# A nanobody against archaeal Rpo11

The target is Rpo11, a subunit of archaeal DNA-directed RNA polymerase. Structures and outcomes here are all computed, with no laboratory measurement behind them.

Target sequence: MKVKVVENKTNELKVELDDSTICEALRKELWEDKALVQASYSRKHPIENPILLIQTEGKSAKKALQDAVARLEKKNDEFAKALKAAVK

Starting nanobody: QVQLVESGGGLVQAGGSLRLSCAASGSISSIYAMGWYRQAPGKQRELVAAIGRLGTPFYADSVKGRFTISRDNAKNTVYLQMNSLKPGDTAVYYCNLQEKSRDYRGEYWGQGTQVTVSS

The predicted pose of the binder on its target:
Amino acid sequence: MKVKVVENKTNELKVELDDSTICEALRKELWEDKALVQASYSRKHPIENPILLIQTEGKSAKKALQDAVARLEKKNDEFAKALKAAVK
Amino acid sequence: QVQLVESGGGLVQAGGSLRLSCAASGSISSIYAMGWYRQAPGKQRELVAAIGRLGTPFYADSVKGRFTISRDNAKNTVYLQMNSLKPGDTAVYYCNLQEKSRDYRGEYWGQGTQVTVSS
């Protein structure tokens, strides 16, 4: 997976991702943060990589993205543990 | 449940101004962001402006310096002052409200209001 930073301001981050599924998961997870003003993504053309736009207040956009990633990692770990217990 | 009621659209000549309003009603949490999107025929819906619960505004490059977003938290209303309008601003403008929710269900959209800018 490749991540390209297109814009990097304290409260506005634009990142190009080469995976649409991860992009949508991050967009949804970002909206769990009360500091969020905007999380959306777009493409110029259907075959181009999506650009995720993150805008925040009261917390940096970088921190908000890092926190969203951490929550997704935790959810994945919780699922893996639950699956292991269920399968024995 | 939140309802959004948009107003202020219409026909205007290039160089003119319009002010859009979007009033939110229903059961709204105290933690929400609001914004305006637009969509012209055959084009993707695009962000125009957004404003957070603390009043921090953000603008698309294409409207920066011409449009101003503001909000009245007592009325749960967002405004978009559109100055120096151009034919390229012609679109249906949609109000959006996003409230924080543990289950991602806090996204609401208005029905849209047409803005037409003639040359």
């Amino acid at each position: 997976m490749k991540v390209k930073v297109v814009e990097n301001k304290t409260n506005e981050l634009k990142v190009e991702l080469d995976d649409s599924t991860i992009c949508e998961a991050l967009r949804k997870e970002l909206w769990e943060d009360k500091a969020l003003v905007q999380a959306s993504y777009s493409r110029k053309h259907p075959i181009e990589n999506p650009i995720l736009l993150i805008q925040t207040e009261g917390k940096s956009a970088k921190k908000a993205l890092q926190d969203a990633v951490a929550r997704l990692e935790k959810k994945n770990d919780e699922f893996a543990k639950a699956l292991k217990a269920a399968v024995k | 449940q939140v309802q959004l009621v948009e107003s202020g659209g219409g026909l205007v000549q290039a160089g003119g101004s319009l002010r859009l309003s979007c009033a939110a009603s229903g059961s709204i949490s105290s933690i929400y962001a609001m914004g305006w999107y637009r969509q012209a025929p055959g084009k993707q819906r695009e962000l125009v402006a957004a404003i957070g619960r603390l009043g921090t505004p953000f603008y698309a490059d294409s409207v920066k310096g011409r449009f101003t977003i503001s909000r009245d938290n007592a009325k749960n209303t967002v405004y978009l002052q559109m100055n120096s309008l151009k034919p390229g601003d012609t679109a249906v403008y949609y109000c959006n409200l996003q409230e924080k929710s543990r289950d991602y269900r806090g996204e609401y959209w208005g029905q849209g209001t047409q803005v037409t800018v003639s040359s």

The site spans a helix bearing the target's Trp31 and Glu32, a loop with Lys34 and Leu36, strands carrying Val37, Gln38 and Gln55, and loop residues Asn11 and Glu57. The nanobody meets it with its three binding loops, CDR1 to CDR3, and part of its framework. Numbering runs sequentially along each chain, not by an antibody scheme. Every swap is in the binder, and each design is built on and compared with the best design so far.

## The CDR2 and CDR3 contacts

The first design swaps Leu54 to Pro, Gly55 to Ala and Ser101 to Asn. Leu54 lies against the target's Glu57 and hydrogen-bonds to it through the backbone; Gly55 grazes that residue, and Ser101 grazes target Trp31 and Glu32. Computed binding goes down, and no reliable pose emerges. Proline lacks a backbone NH and restricts loop shape, which may matter here, though any of the three swaps could be responsible.

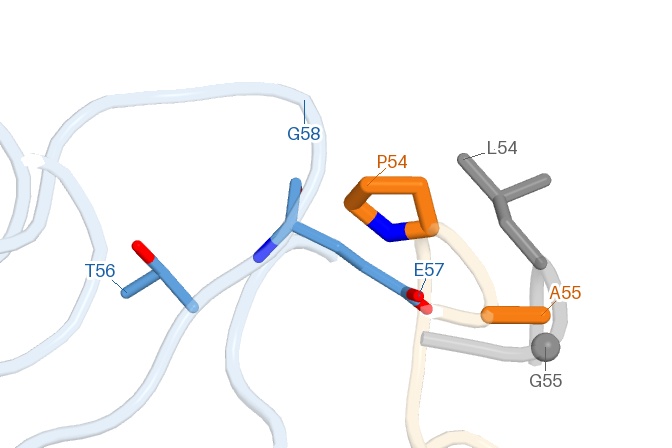
Leu54 to Pro and Gly55 to Ala, overlaid on the earlier pose near target Thr56, Glu57 and Gly58, with old side chains gray, new ones orange and target residues blue. In every panel, a dashed line is a polar contact in that particular model; the description keeps to bonds found in a majority of the models.

Next come Thr56 to Ile, Lys100 to Ile and Tyr104 to Asn. Binder Thr56 hydrogen-bonds to target Glu57, and Lys100 rests on target Glu32 and Lys34. Tyr104 touches the target's Lys28 and Glu32 and hydrogen-bonds to its Glu29 and Lys75. The combination is predicted to weaken binding, leaving the pose uncertain. Losing two hydroxyl groups is a plausible cause.

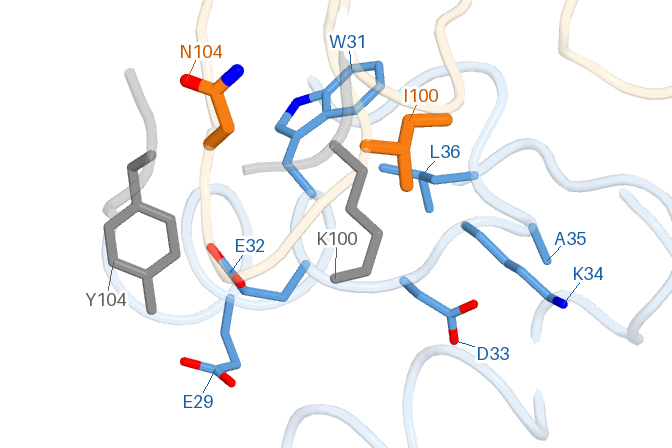
Tyr104 to Asn and Lys100 to Ile, overlaid on the earlier pose near target Glu29, Trp31, Glu32 and Lys34.

Phe58 to Ile alters a CDR2 ring that covers the target's Asn11, Val37 and Gln55. Computed binding falls, with no dependable placement. Isoleucine is also hydrophobic, so the patch probably needs the ring's breadth and flat shape. The starting design remains the best so far.

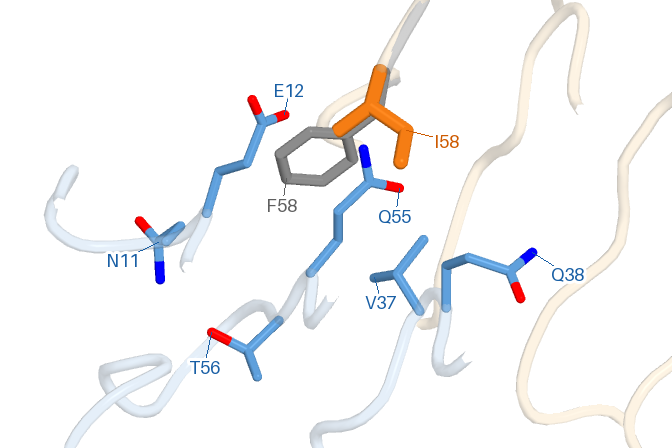
Phe58 to Ile, overlaid on the earlier pose near target Asn11, Val37 and Gln55.

## Around the target's Trp31 and Lys34

Lys100 to Met replaces the CDR3 side chain lying on target Glu32 and Lys34. This swap is predicted to strengthen binding and is carried forward. Met100 nestles against the target's Trp31, Lys34 and Leu36. A flexible, uncharged chain likely suits these hydrophobic surfaces and avoids placing two lysines together.

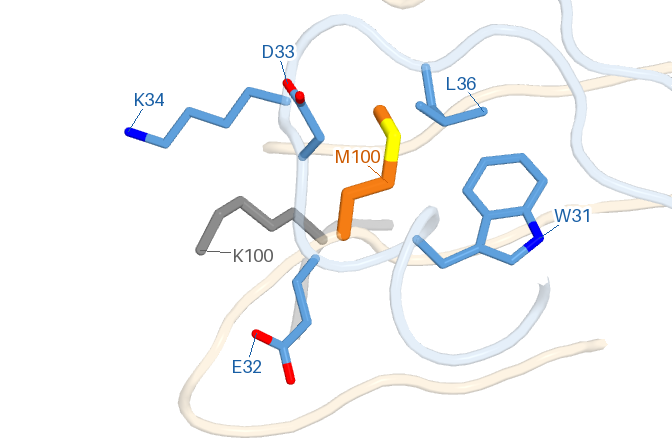
Lys100 to Met beside target Trp31, Glu32, Lys34 and Leu36.

The next design pairs Ala33 to Ser with Arg102 to Asp. Ala33, in CDR1, contacts target Trp31 and Val37, while Arg102 only brushes target Glu32. Computed binding goes up, and both swaps are kept. Ser33 retains the packing and hydrogen-bonds to the backbone of target Leu36, and Asp102 forms a salt bridge with target Lys34. Binder Tyr37 and Phe58 also gain packing on target Gln38 and Glu12, respectively. Either new polar contact could contribute.

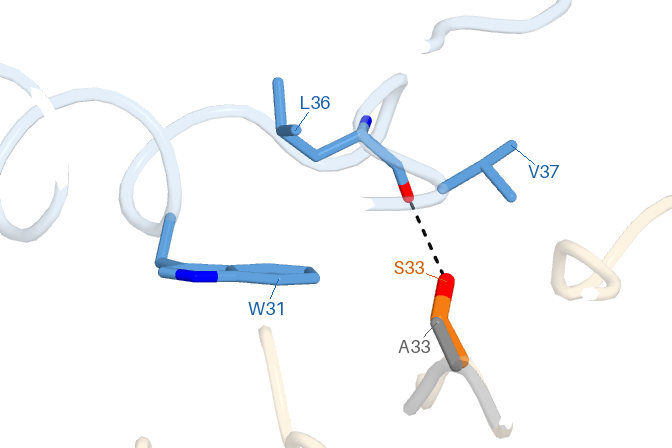
Ala33 to Ser beside target Trp31, Leu36 and Val37.

Gln98 to Leu changes a CDR3 residue resting on the target's Trp31. Predicted binding weakens, so the swap is set aside. Leucine still meets the ring, and binder Asn96 gains a hydrogen bond to target Gln38. However, Ser33 leaves target Trp31 and moves its backbone bond from Leu36 to Val37, while binder Ile31 loses target Lys34. The disturbance to CDR1 may outweigh the gain.

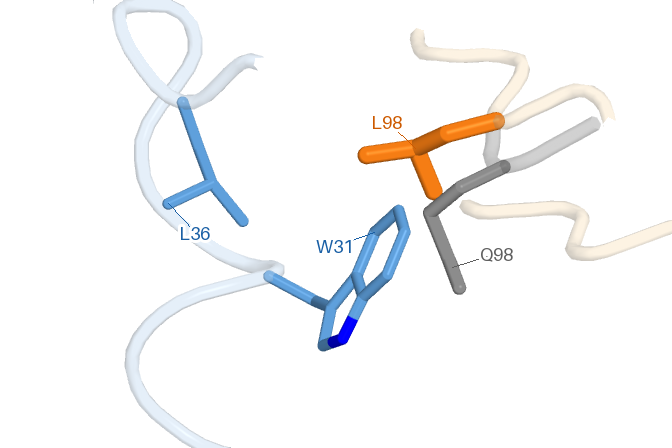
Gln98 to Leu beside target Trp31 and Leu36.

## Across the three loops

Gly52 to Phe, Arg53 to Lys and Asn96 to Tyr come together. Gly52 skims target Val37 and Glu57, Arg53 makes backbone-mediated hydrogen bonds with target Lys34 and Glu57, and Asn96 just reaches target Gln38. Computed binding drops sharply, and the pose becomes unreliable. Two large rings may simply not fit where small residues sat.

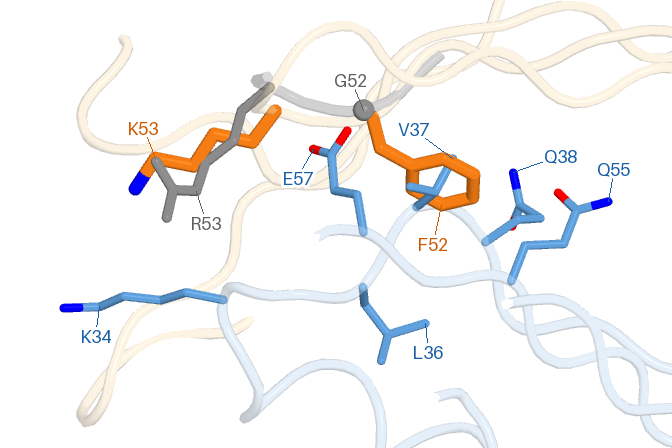
Gly52 to Phe and Arg53 to Lys, overlaid on the earlier pose near target Lys34, Val37 and Glu57.

Ile31 to Ser shrinks a CDR1 residue lying against target Lys34. Predicted binding is essentially unchanged, and isoleucine stays. Serine keeps the contact, suggesting that hydrophobic bulk matters little here. Ser33 again switches backbone partners, and binder Tyr37 and Phe58 lose their recently gained packing.

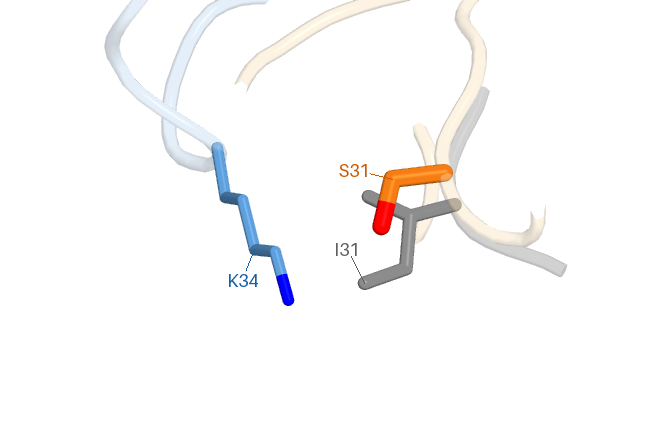
Ile31 to Ser beside target Lys34.

Another design combines Phe58 to Ile, Met100 to Lys and Asp102 to Pro. Phe58 covers target Asn11, Glu12, Val37 and Gln55; Met100 touches target Trp31, Lys34 and Leu36; and Asp102 pairs with that lysine. The trio is predicted to weaken binding greatly, with no settled pose. Isoleucine at 58 and lysine at 100 have each compared poorly before, and proline cannot form the salt bridge, so several losses may add up.

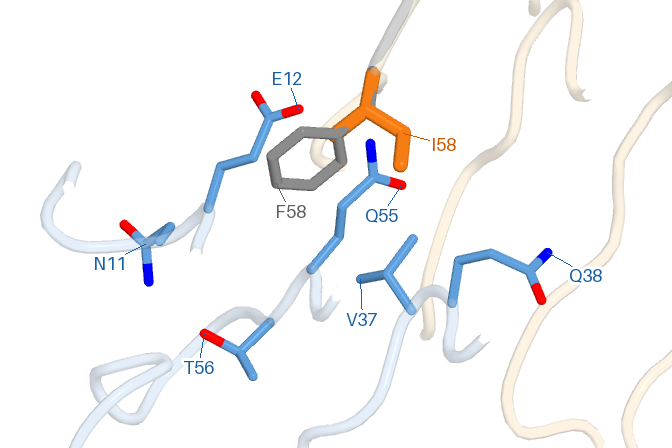
Phe58 to Ile, overlaid on the earlier pose near target Asn11, Glu12, Val37 and Gln55.

Gly106 to Ala adds a methyl group at a CDR3 position with no lasting target contact. Computed binding goes down. Alanine makes no steady contact either, but Met100 loses target Leu36, Ser33 shifts its bond to target Val37, and binder Arg105 bonds to the backbone of target Glu32. The effect seems indirect, perhaps through a loop shape that glycine permits.

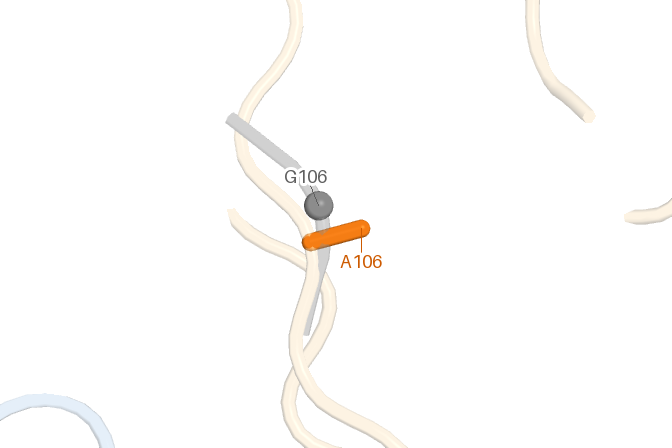
Gly106 to Ala, with no target residue near enough to draw.

Phe58 to Ile now appears alone in the design carrying Ser33, Met100 and Asp102, where the ring spans target Asn11, Glu12, Val37 and Gln55. Computed binding falls steeply, and no trustworthy pose is found. The earlier gains evidently cannot make up for the ring.

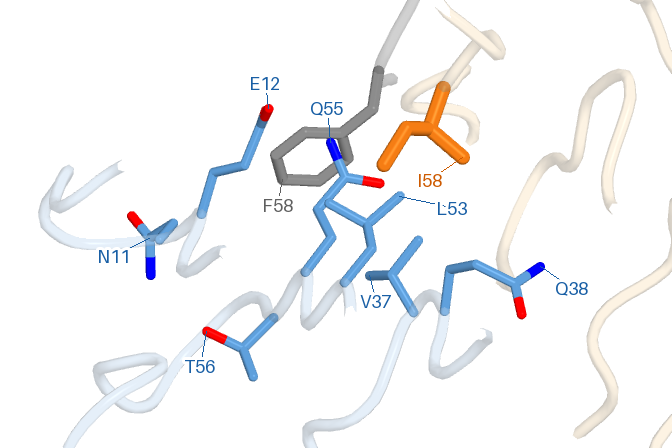
Phe58 to Ile, overlaid on the earlier pose near target Glu12, Val37, Leu53 and Gln55.

## From the target's helix to Gln38 and Glu57

Gly35 to Ser, Gln98 to Leu and Arg105 to Pro form the next design. Gly35 has no steady partner, Gln98 lies on target Trp31, and Arg105 makes a salt bridge with target Glu32. Together they are predicted to strengthen binding, and all three are carried forward.

Ser35 and Asn96 now hydrogen-bond to target Gln38, Leu98 and Pro105 both press on target Trp31, and Met100 reaches target Asp33. Ser33 leaves the tryptophan and bonds to the backbone of target Val37. Since Leu98 alone lowered computed binding, the gain probably depends on Ser35, Pro105 or the combination.

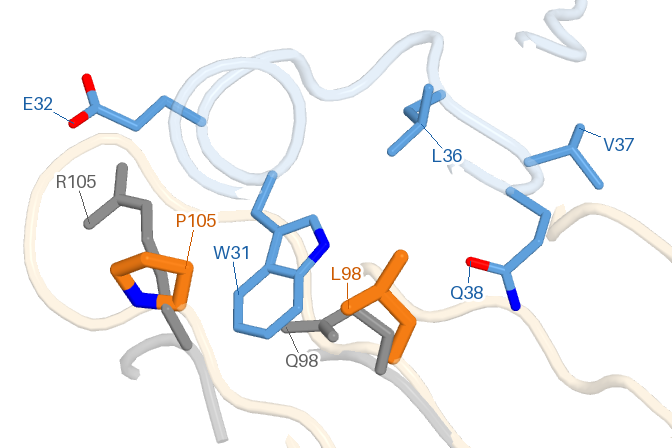
Gln98 to Leu and Arg105 to Pro beside target Trp31, Glu32 and Gln38.

The following swaps are Ser33 to Asn, Phe58 to Tyr and Asp102 to Tyr. Ser33 bonds to target Val37, Phe58 covers its usual patch, and Asp102 now only grazes target Glu32. Computed binding goes far down. Yet Asn33 bonds to the backbone of target Leu36 and Val37, and Tyr58 to that of target Asn11 and Thr56; Tyr102 merely brushes target Lys34. The cost may lie in CDR3, where Met100 loses target Asp33 and Lys34, and Ser101 loses a backbone-to-backbone bond with target Trp31.

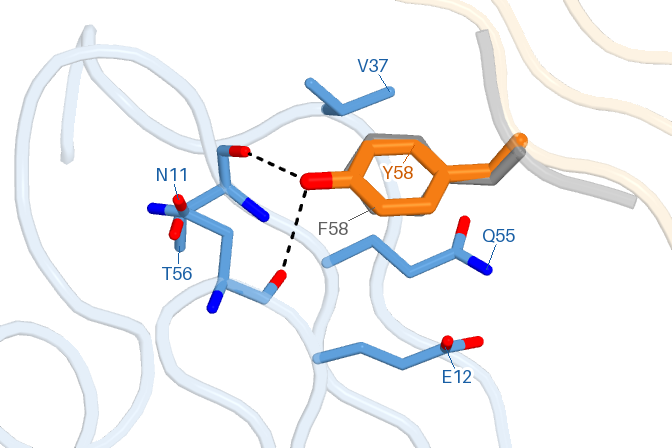
Phe58 to Tyr beside target Asn11, Val37, Gln55 and Thr56.

Ile51 to Val and Gly55 to Asn, at residues skimming target Val37 and Glu57 respectively, accompany Glu107 to Ile. Glu107 lies on target Trp31 and forms a salt bridge with target Arg27. Predicted binding is much weaker. The CDR2 contacts remain marginal, and Ile107 keeps the packing but loses the charge pair. Ser101's backbone bond and Met100's contact with target Asp33 also vanish, suggesting, without isolating it, that Glu107 helps hold CDR3 in place.

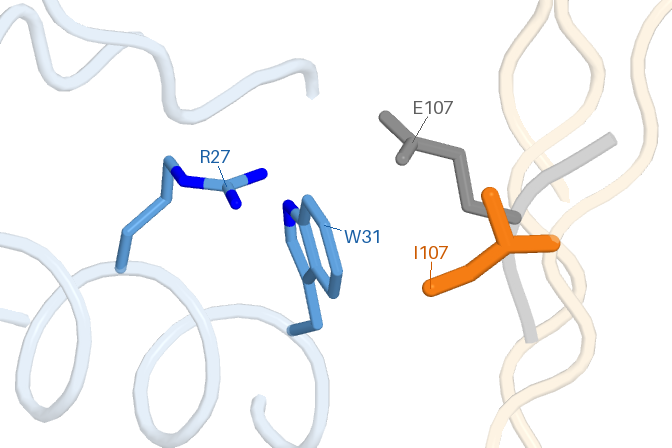
Glu107 to Ile beside target Arg27 and Trp31.

Ser33 to Tyr, Arg53 to Lys and Phe58 to Val alter residues that respectively bond to target Val37, bond to target Glu57, and cover the patch around target Gln55. The design is predicted to weaken binding severely and has no convincing pose. Valine probably shares isoleucine's shortcoming at 58, and tyrosine may crowd position 33.

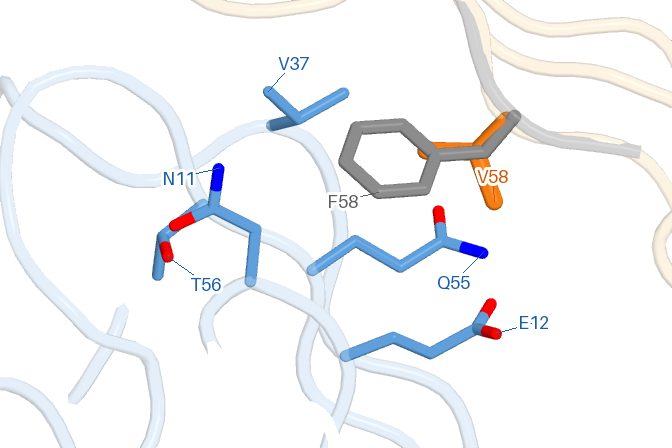
Phe58 to Val, overlaid on the earlier pose near target Asn11, Val37 and Gln55.

Leu54 to Lys and Ser101 to Arg change residues with backbone hydrogen bonds to target Glu57 and Trp31, respectively. Computed binding declines sharply, and the pose is unresolved. Both new residues could in principle keep those bonds, so the contacts alone do not explain the loss.

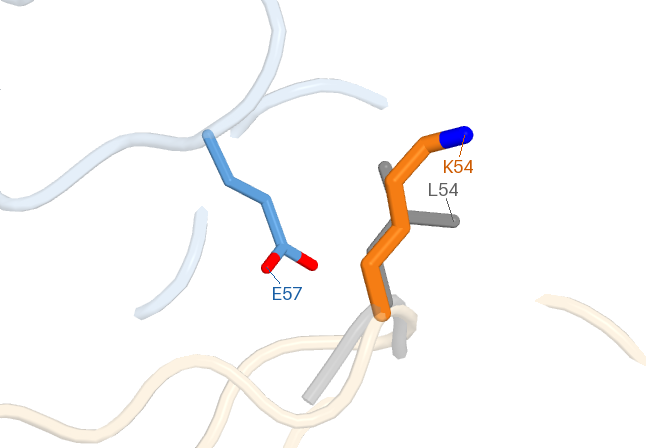
Leu54 to Lys, overlaid on the earlier pose near target Glu57.

## What Rpo11 wants from a binder

The best design overall carries Ser33, Ser35, Leu98, Met100, Asp102 and Pro105. Its predicted binding is far stronger than the starting nanobody's, although the modelled interface is only moderately certain.

Its sequence: QVQLVESGGGLVQAGGSLRLSCAASGSISSIYSMSWYRQAPGKQRELVAAIGRLGTPFYADSVKGRFTISRDNAKNTVYLQMNSLKPGDTAVYYCNLLEMSDDYPGEYWGQGTQVTVSS

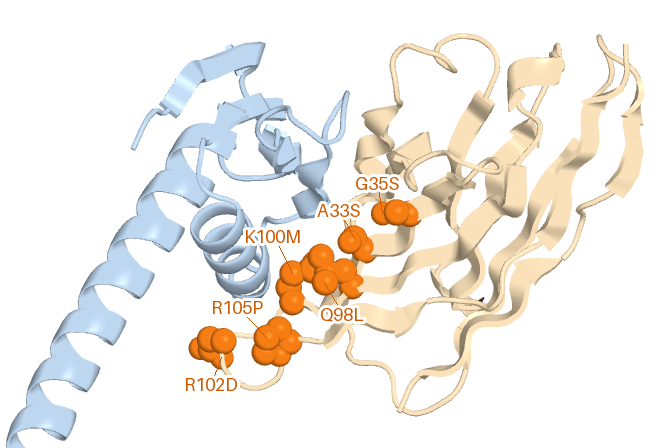
The final complex, with the target pale blue, the binder pale orange and side chains that differ from the start as orange spheres.

The clearest preferences in the predictions are phenylalanine at binder position 58, over target Val37 and Gln55, and a flexible, uncharged methionine at 100, against target Lys34 and Leu36. Evidence from combined swaps favors small hydroxyl side chains at 33 and 35, facing the target's Val37 backbone and Gln38, and Leu98 together with Pro105 against target Trp31. It also supports keeping Glu107 opposite target Arg27, Ser101 beside target Trp31, and Arg53, Leu54 and Thr56 around target Glu57. Position 31 tolerates a smaller, polar residue.

The predictions argue against branched aliphatic residues at 58, lysine at 100, alanine at 106 and Leu98 without its accompanying swaps. Less directly, they discourage bulky replacements at 33, 52, 96 and 101, and any added hydrogen bond that comes at the expense of CDR3's fit.